Designing a minibinder against a Flavobacteriaceae alpha/beta hydrolase

The most distinctive residue at this site is a leucine on one of the target's helices, contacted by both a strand and a helix of the starting binder. The target is an alpha/beta hydrolase from Flavobacteriaceae, and the binder has 64 residues. All structures and binding effects here are model predictions, not experimental findings.

Target sequence: MGVNPNKIGIQGSSAGGHLAATTGTHYTKSYIDNPLKTNLRPDFMILTYPVISMTDELTHMGSRNNLLGKNASAEEIKEFSNELHVTSETPPTFITHAIDDNDVIVQNSLVFIAALQKNKVPVESFFYANGGHGFGMDNPTSDVQWIAHCIDWILKINKK

Starting binder: MIILIEIEMKIAKNLKAFEKFLKIVEEVIELAREGKIKEATITFEMKKGDKYYELTVKIIEIEN

The predicted pose of the binder on its target:
Amino acid sequence: MGVNPNKIGIQGSSAGGHLAATTGTHYTKSYIDNPLKTNLRPDFMILTYPVISMTDELTHMGSRNNLLGKNASAEEIKEFSNELHVTSETPPTFITHAIDDNDVIVQNSLVFIAALQKNKVPVESFFYANGGHGFGMDNPTSDVQWIAHCIDWILKINKK
Amino acid sequence: MIILIEIEMKIAKNLKAFEKFLKIVEEVIELAREGKIKEATITFEMKKGDKYYELTVKIIEIEN
Repeated sequence: MGVNPNKIGIQGSSAGGHLAATTGTHYTKSYIDNPLKTNLRPDFMILTYPVISMTDELTHMGSRNNLLGKNASAEEIKEFSNELHVTSETPPTFITHAIDDNDVIVQNSLVFIAALQKNKVPVESFFYANGGHGFGMDNPTSDVQWIAHCIDWILKINKK
Repeated sequence: MIILIEIEMKIAKNLKAFEKFLKIVEEVIELAREGKIKEATITFEMKKGDKYYELTVKIIEIEN
């Protein structure tokens, strides 16, 4: 034999971070027809300045309006507030965010981290004081860049 | 192998579009786990009026 299944991480930024986190928190509700019962859970997640919550207090309203419309129900808001769907089976997660992000407020990352920690899911974070929203691979306000730490974390979490 | 699936979602205008993107991501996870796809960039586009929806899925192999 010699076949080892690949370890699959998913990475998403901003609204794509919401899609990525939904994949990791909602995988038990297959959105495809899954008659073969294949494993749809990513093995780990990387979320960069992610939209997480759809609540009035935390959401990026543009993302919520796009996803759920301007008249979103309380049920839809709760369904797609990913911090509310973390379990002990949620994949290990790396999160990076700038504290001065005025588009997707950093509390989105903080509430997700808190939910992961409460559920004893491995989580690593890298926060910048500055950089705003959407800094990408390189934050010019910092001499230290998140991607090298993220790669080290990926290798560490997958050594088992 | 460690495979990273990078997603970039420009906009999902409604829940149906979002669910289609979830389906695409789930299919990519399945293919990548089975080793059927390993390094690719796949763009899915959908246009409605003057706005478009775009999902880019980038599949990257990470060396040990």

That leucine is target Leu19. Nearby, the binder's first strand pairs with the target backbone at Lys7, Gly9 and Gln11. Each variant changes the binder and is compared with the parent, meaning the best design so far.

The predicted effect of isoleucine 7 to leucine with valine 25 to proline is strongly detrimental. In the parent, binder Ile7 rests against target Ile10, Leu19 and Ala20, and binder Val25 against target Thr23. The variant has no reliable docked structure. Proline may disrupt the binder's helix, but the two changes cannot be separated.

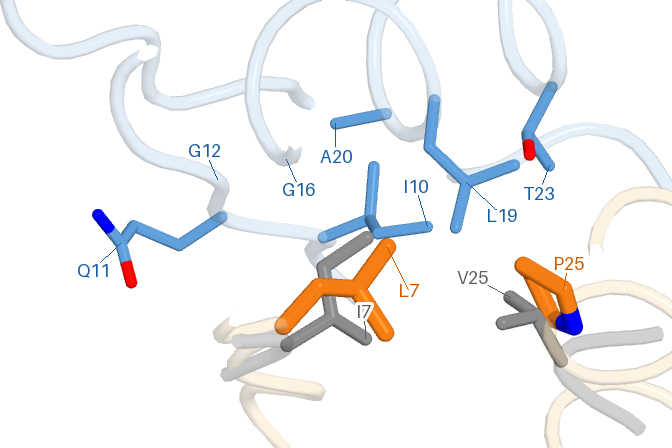
Isoleucine 7 to leucine and valine 25 to proline near target Ile10, Leu19 and Thr23, with old side chains gray, new ones orange and target residues blue. Only one of the repeated predictions is pictured each time, with dashes for its possible hydrogen bonds; the text goes by what most predictions agree on, which may be fewer bonds.

With isoleucine 11 to glycine and glutamate 30 to arginine, modelled affinity is higher. Binder loop position 11 makes no lasting contact either way. On the helix, Arg30 trades a hydrogen bond to target Thr38 for packing against Ile32 and Thr38, plausibly helped by its longer side chain, while binder Glu34 picks up a bond to Thr38. This becomes the parent.

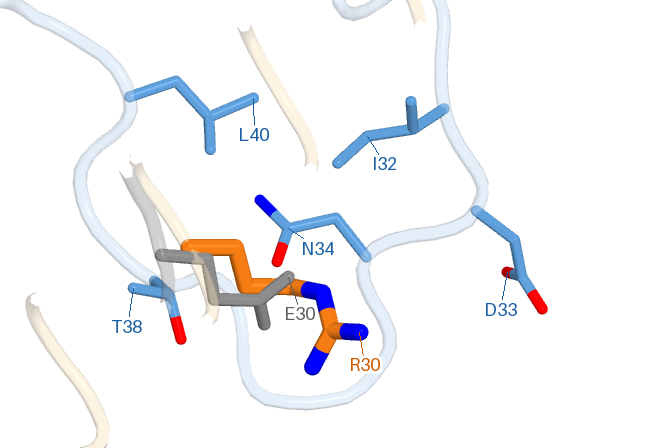
Glutamate 30 to arginine beside target Ile32, Thr38 and Leu40.

Next come lysine 13 to proline and glutamate 26 to phenylalanine; predicted affinity increases. Pro13, in the binder's loop, gains a backbone hydrogen bond with target Leu67. Phe26 gives up a bond to the target Tyr31 backbone but adds Thr23 and Tyr27 to its packing against Tyr31, Ile32 and Leu40. A ring probably suits this largely nonpolar patch better than a carboxylate. Both changes carry forward.

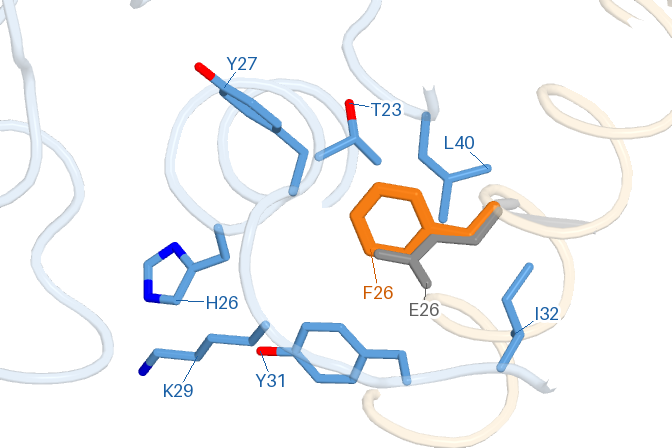
Glutamate 26 to phenylalanine among target Thr23, Tyr27, Tyr31, Ile32 and Leu40.

Changing isoleucine 3 to tyrosine and alanine 12 to serine leaves predicted binding about as it is. Binder Tyr3 keeps the strand pairing and the contact with target Asn6, and binder Ser12 still hydrogen-bonds to target Asn66. The parent stays.

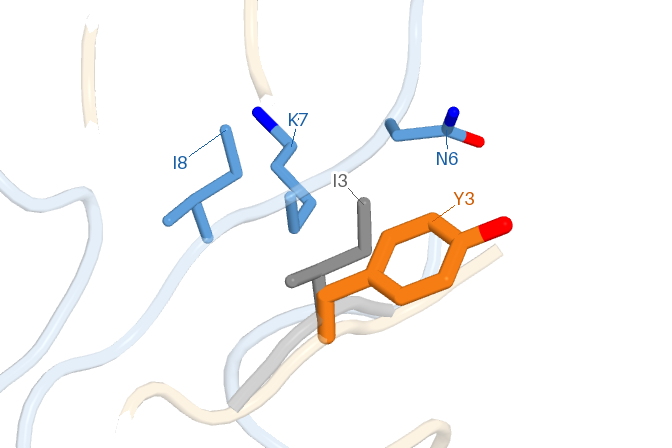
Isoleucine 3 to tyrosine beside target Asn6, Lys7 and Ile8.

The computed effect of isoleucine 7 to methionine, phenylalanine 18 to glutamate, leucine 22 to isoleucine and phenylalanine 26 to histidine is detrimental. Met7 keeps the strand pairing, but the binder's helix loses coverage. Glu18 hydrogen-bonds to target His18 while losing Thr22 and Phe80, Ile22 loses target Leu19 and Thr23, and His26 loses target Thr23 and Tyr27. The polar bond seemingly cannot replace that packing.

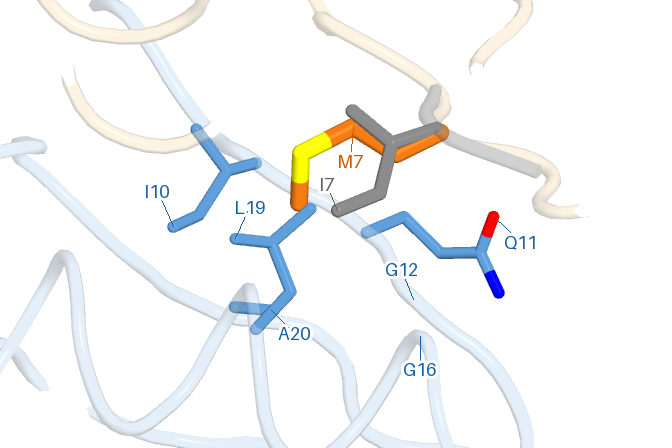
Isoleucine 7 to methionine near target Ile10, Leu19 and Ala20.

With proline 13 to tryptophan, phenylalanine 18 to glutamine, valine 25 to tyrosine and arginine 30 to tryptophan, expected affinity is much lower. Binder Trp13 reaches target Leu19 and binder Tyr25 reaches target Ile10. However, Gln18 loses target His18, Thr22 and Phe80, and Trp30 keeps only target Thr38. The added bulk may also displace binder Leu22, which loses target Leu19 and Thr22.

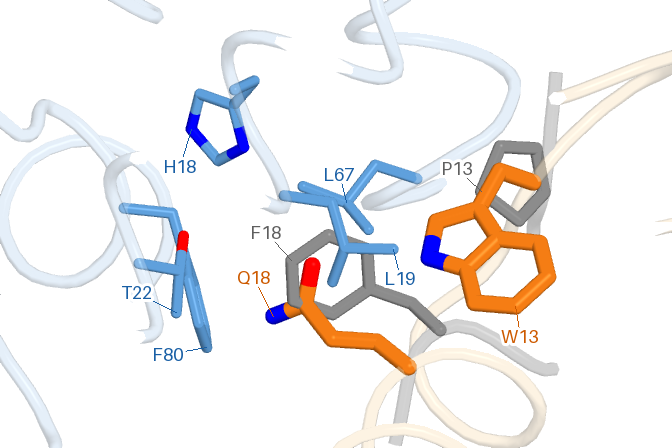
Phenylalanine 18 to glutamine and proline 13 to tryptophan near target Leu19, Leu67 and Phe80.

Another variant combines proline 13 to lysine, valine 25 to isoleucine, phenylalanine 26 to leucine and arginine 30 to lysine; predicted affinity decreases. Binder Lys13 lacks the backbone bond to target Leu67, while Ile25 still touches target Thr23. Leu26, though nonpolar, no longer reaches target Thr23 or Leu40, suggesting that size matters there. Lys30 swaps target Ile32 for a bond to the Asp33 backbone.

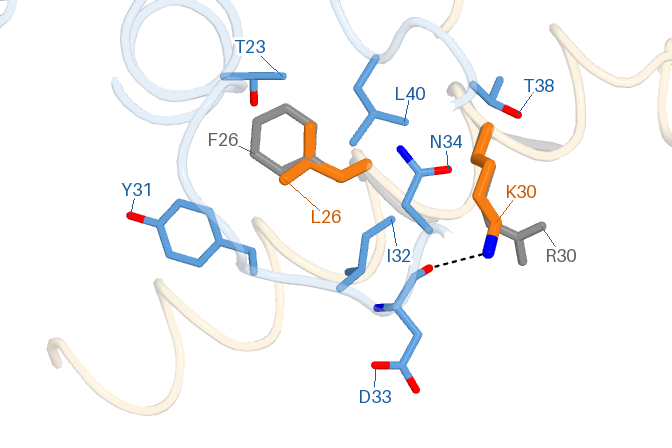
Phenylalanine 26 to leucine and arginine 30 to lysine near target Tyr31, Ile32, Asp33 and Leu40.

Together, isoleucine 5 to tyrosine, asparagine 14 to leucine, valine 25 to serine and glutamate 27 to tyrosine greatly weaken modelled binding. Binder Tyr5 stays paired but shifts from target Ile8 to Ile10, and Ser25 replaces packing on target Thr23 with a hydrogen bond. Positions 14 and 27 keep similar contacts. These modest shifts do not explain so large a drop.

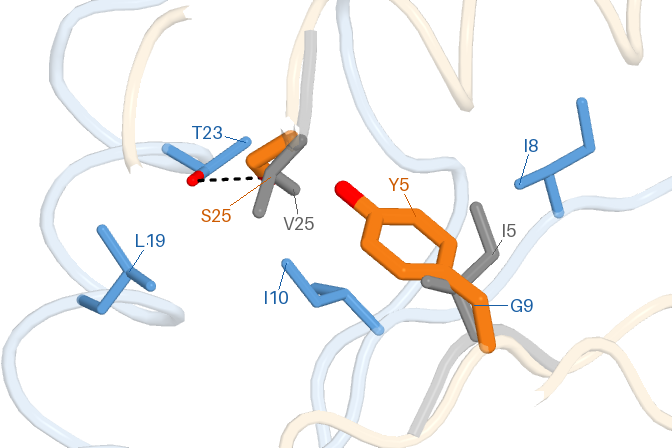
Isoleucine 5 to tyrosine and valine 25 to serine near target Ile8, Ile10 and Thr23.

The predicted effect of isoleucine 2 to tyrosine, methionine 9 to histidine, alanine 12 to asparagine and asparagine 14 to phenylalanine is strongly detrimental. Binder Tyr2 adds target Lys7 and Leu155, but neighboring Met1 loses its backbone bond to Lys7. His9 leaves target Leu19 and bonds to the Ala15 and Gly16 backbone. Asn12 loses the bond to target Asn66, and Phe14 only grazes the surface. Larger side chains may be disturbing the backbone fit.

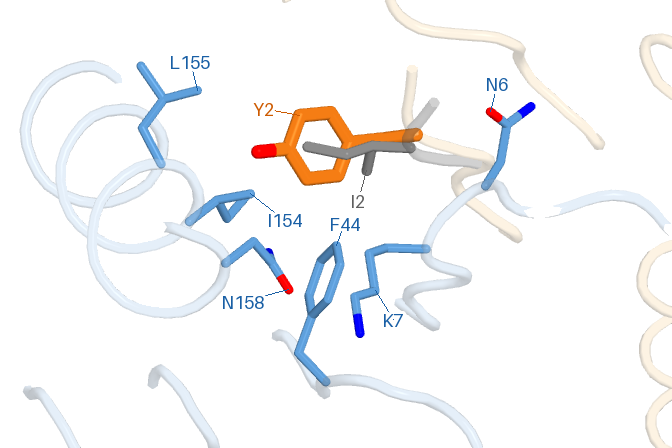
Isoleucine 2 to tyrosine among target Lys7, Phe44, Ile154 and Leu155.

With isoleucine 5 to tyrosine and leucine 22 to aspartate, computed affinity is much lower. Binder Tyr5 retains its predecessor's contacts. Leu22 lies against target Leu19, Thr22, Thr23 and Tyr31, whereas Asp22 hardly reaches the surface. A short, charged residue in this nonpolar spot is the likelier cause, though tyrosine may contribute.

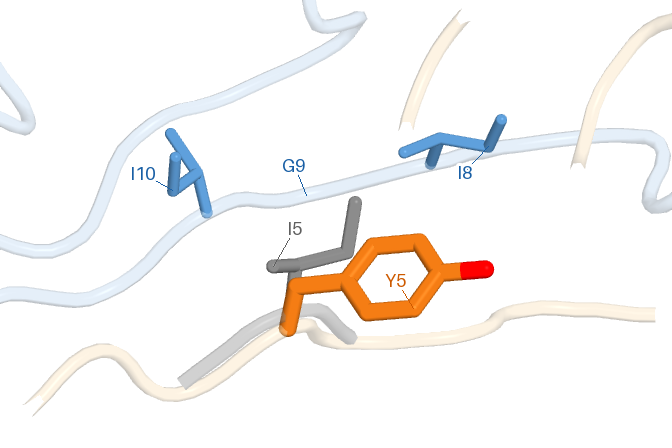
Isoleucine 5 to tyrosine beside target Ile8, Gly9 and Ile10.

Now take phenylalanine 21 to tyrosine and glutamate 27 to glutamine; predicted affinity roughly matches the parent's. Binder Tyr21 settles against target Leu19, and Gln27 touches target Ile32 as glutamate does. Binder Pro13 loses its bond to target Leu67, so that bond appears dispensable here. The parent stays.

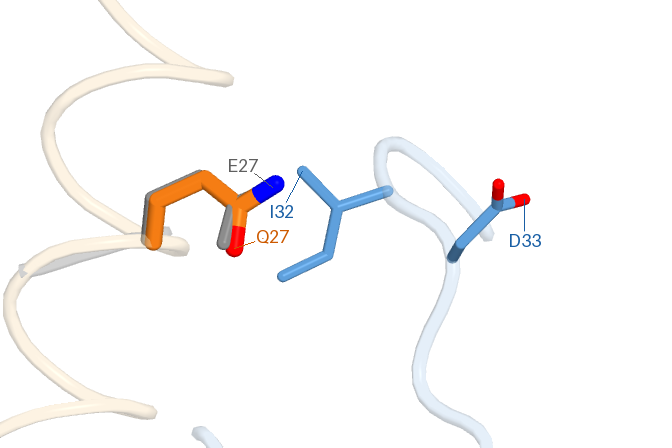
Glutamate 27 to glutamine beside target Ile32 and Asp33.

Changing isoleucine 2 to phenylalanine, leucine 4 to isoleucine, proline 13 to lysine and phenylalanine 26 to lysine sharply weakens predicted binding. Binder Lys26 bonds to the backbone of target His26 and Lys29 but abandons Thr23, Tyr27 and Tyr31, probably a poor trade. Binder Phe2 loses target Phe44, which Ile4 picks up, and the backbone bonds from binder positions 1 and 13 to target Lys7 and Leu67 disappear.

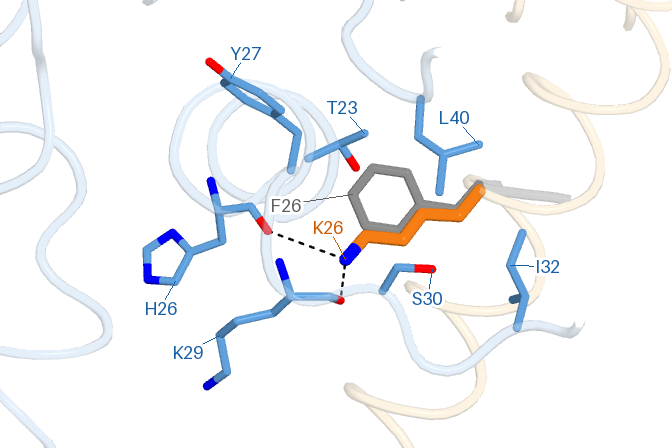
Phenylalanine 26 to lysine near target His26, Tyr27, Lys29 and Ile32.

The modelled effect of isoleucine 3 to tyrosine, isoleucine 7 to valine, methionine 9 to proline and isoleucine 60 to arginine is favorable. Binder Tyr3 keeps the same contacts, and Arg60 has no persistent ones. Val7 holds target Leu19 and Ala20 while exchanging Gly16 for Ile10, and Pro9 moves from target Ala15 and Leu19 onto Gly16. Compact side chains may fit better against this target helix, although no change is isolated. This becomes the parent.

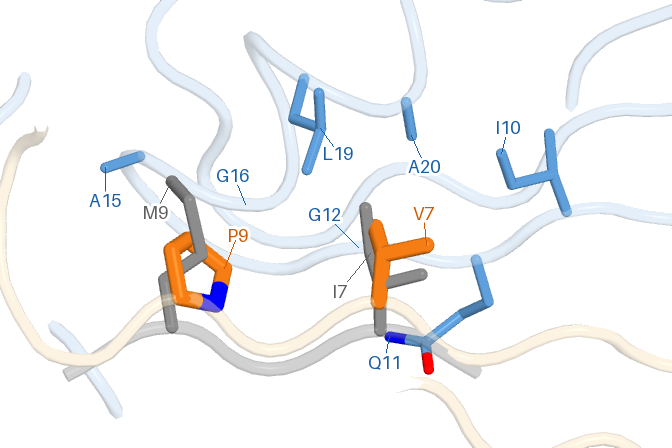
Isoleucine 7 to valine and methionine 9 to proline near target Ile10, Gly16, Leu19 and Ala20.

With glutamate 6 to glutamine, alanine 12 to threonine, leucine 15 to glutamate and leucine 22 to glycine, expected affinity is far lower. Binder Gln6 gains a hydrogen bond to target Gln11, while Thr12 loses one to target Asn66. Glu15 gives up target Phe80 and sits near target Glu76, where like charges probably repel. Gly22 removes the packing against target Leu19, Thr22 and Tyr31, and may loosen the binder's helix.

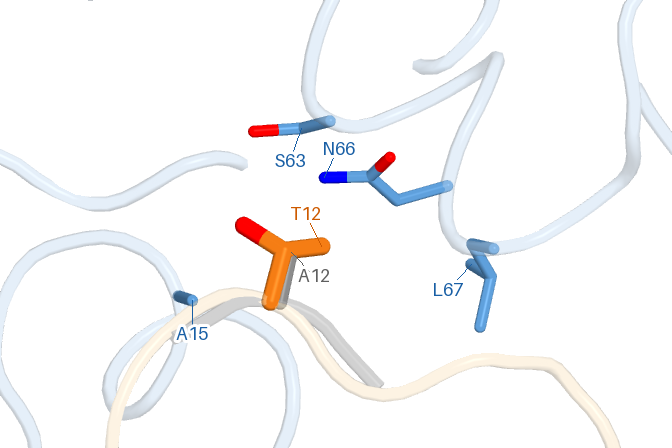
Alanine 12 to threonine beside target Ser63 and Asn66.

The next variant has glutamate 6 to tyrosine, alanine 12 to tyrosine, phenylalanine 18 to tryptophan and phenylalanine 21 to aspartate; predicted affinity decreases. Binder Tyr6 and Asp21 still touch target Gln11 and Leu19, respectively, but Tyr12 only brushes target Asn66. Trp18 keeps target Leu67 and Phe80 while losing His18, Leu19 and Thr22, suggesting that being aromatic is not enough.

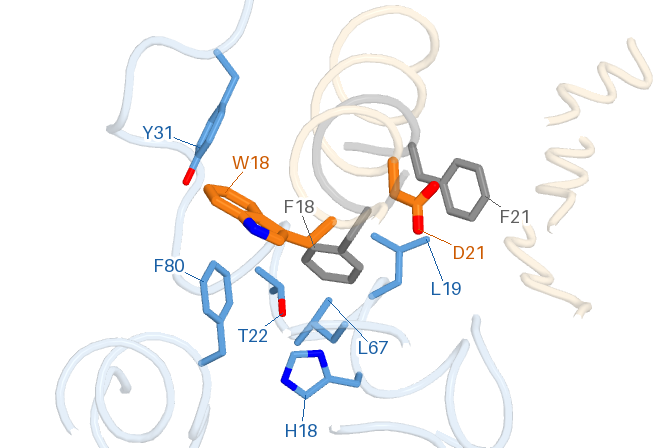
Phenylalanine 18 to tryptophan and phenylalanine 21 to aspartate near target Leu19, Leu67 and Phe80.

Changing methionine 1 to serine and isoleucine 2 to threonine leaves computed binding essentially unchanged. Binder Ser1 keeps the backbone bonds to target Asn6 and Lys7. Thr2 retains target Phe44, loses Ile154 and hydrogen-bonds to Asn158, so this end seems to tolerate small polar residues. The parent stays.

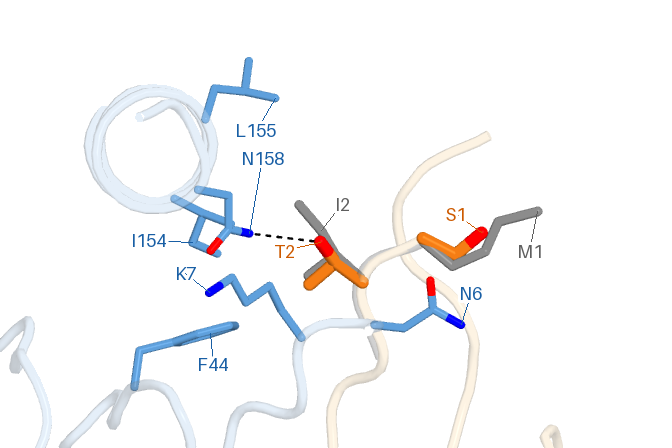
Isoleucine 2 to threonine and methionine 1 to serine near target Asn6, Lys7, Phe44 and Asn158.

The best design overall carries Tyr3, Val7, Pro9, Gly11, Pro13, Phe26, Arg30 and Arg60. It is predicted to bind far better than the start, with a confidently modelled interface.

Final binder: MIYLIEVEPKGAPNLKAFEKFLKIVFEVIRLAREGKIKEATITFEMKKGDKYYELTVKIREIEN

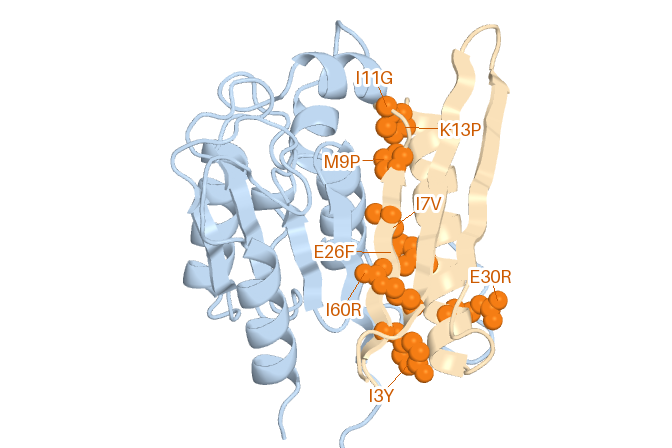
The final complex, with the target pale blue, the binder pale orange and side chains that differ from the start as orange spheres.

For this target, the predictions favor a binder strand paired with target Lys7, Gly9 and Gln11, with compact Val7 and Pro9 against the neighboring target helix. On the binder's helix, they favor nonpolar residues that fit closely: Leu15 against target Phe80, Phe18 between target Leu19 and Phe80, Leu22 and Val25 against target Leu19, and Phe26 across target Tyr27, Tyr31 and Leu40. Farther along, binder Arg30 lies on target Ile32 and Thr38, and binder Arg33 forms a salt bridge with target Asp43.

Since the changes come in groups, the warnings are inferences. The predictions argue against polar or charged residues at binder positions 18, 22 and 26, an acid at 15, proline within the helix, and bulky replacements at 2, 5 and 12.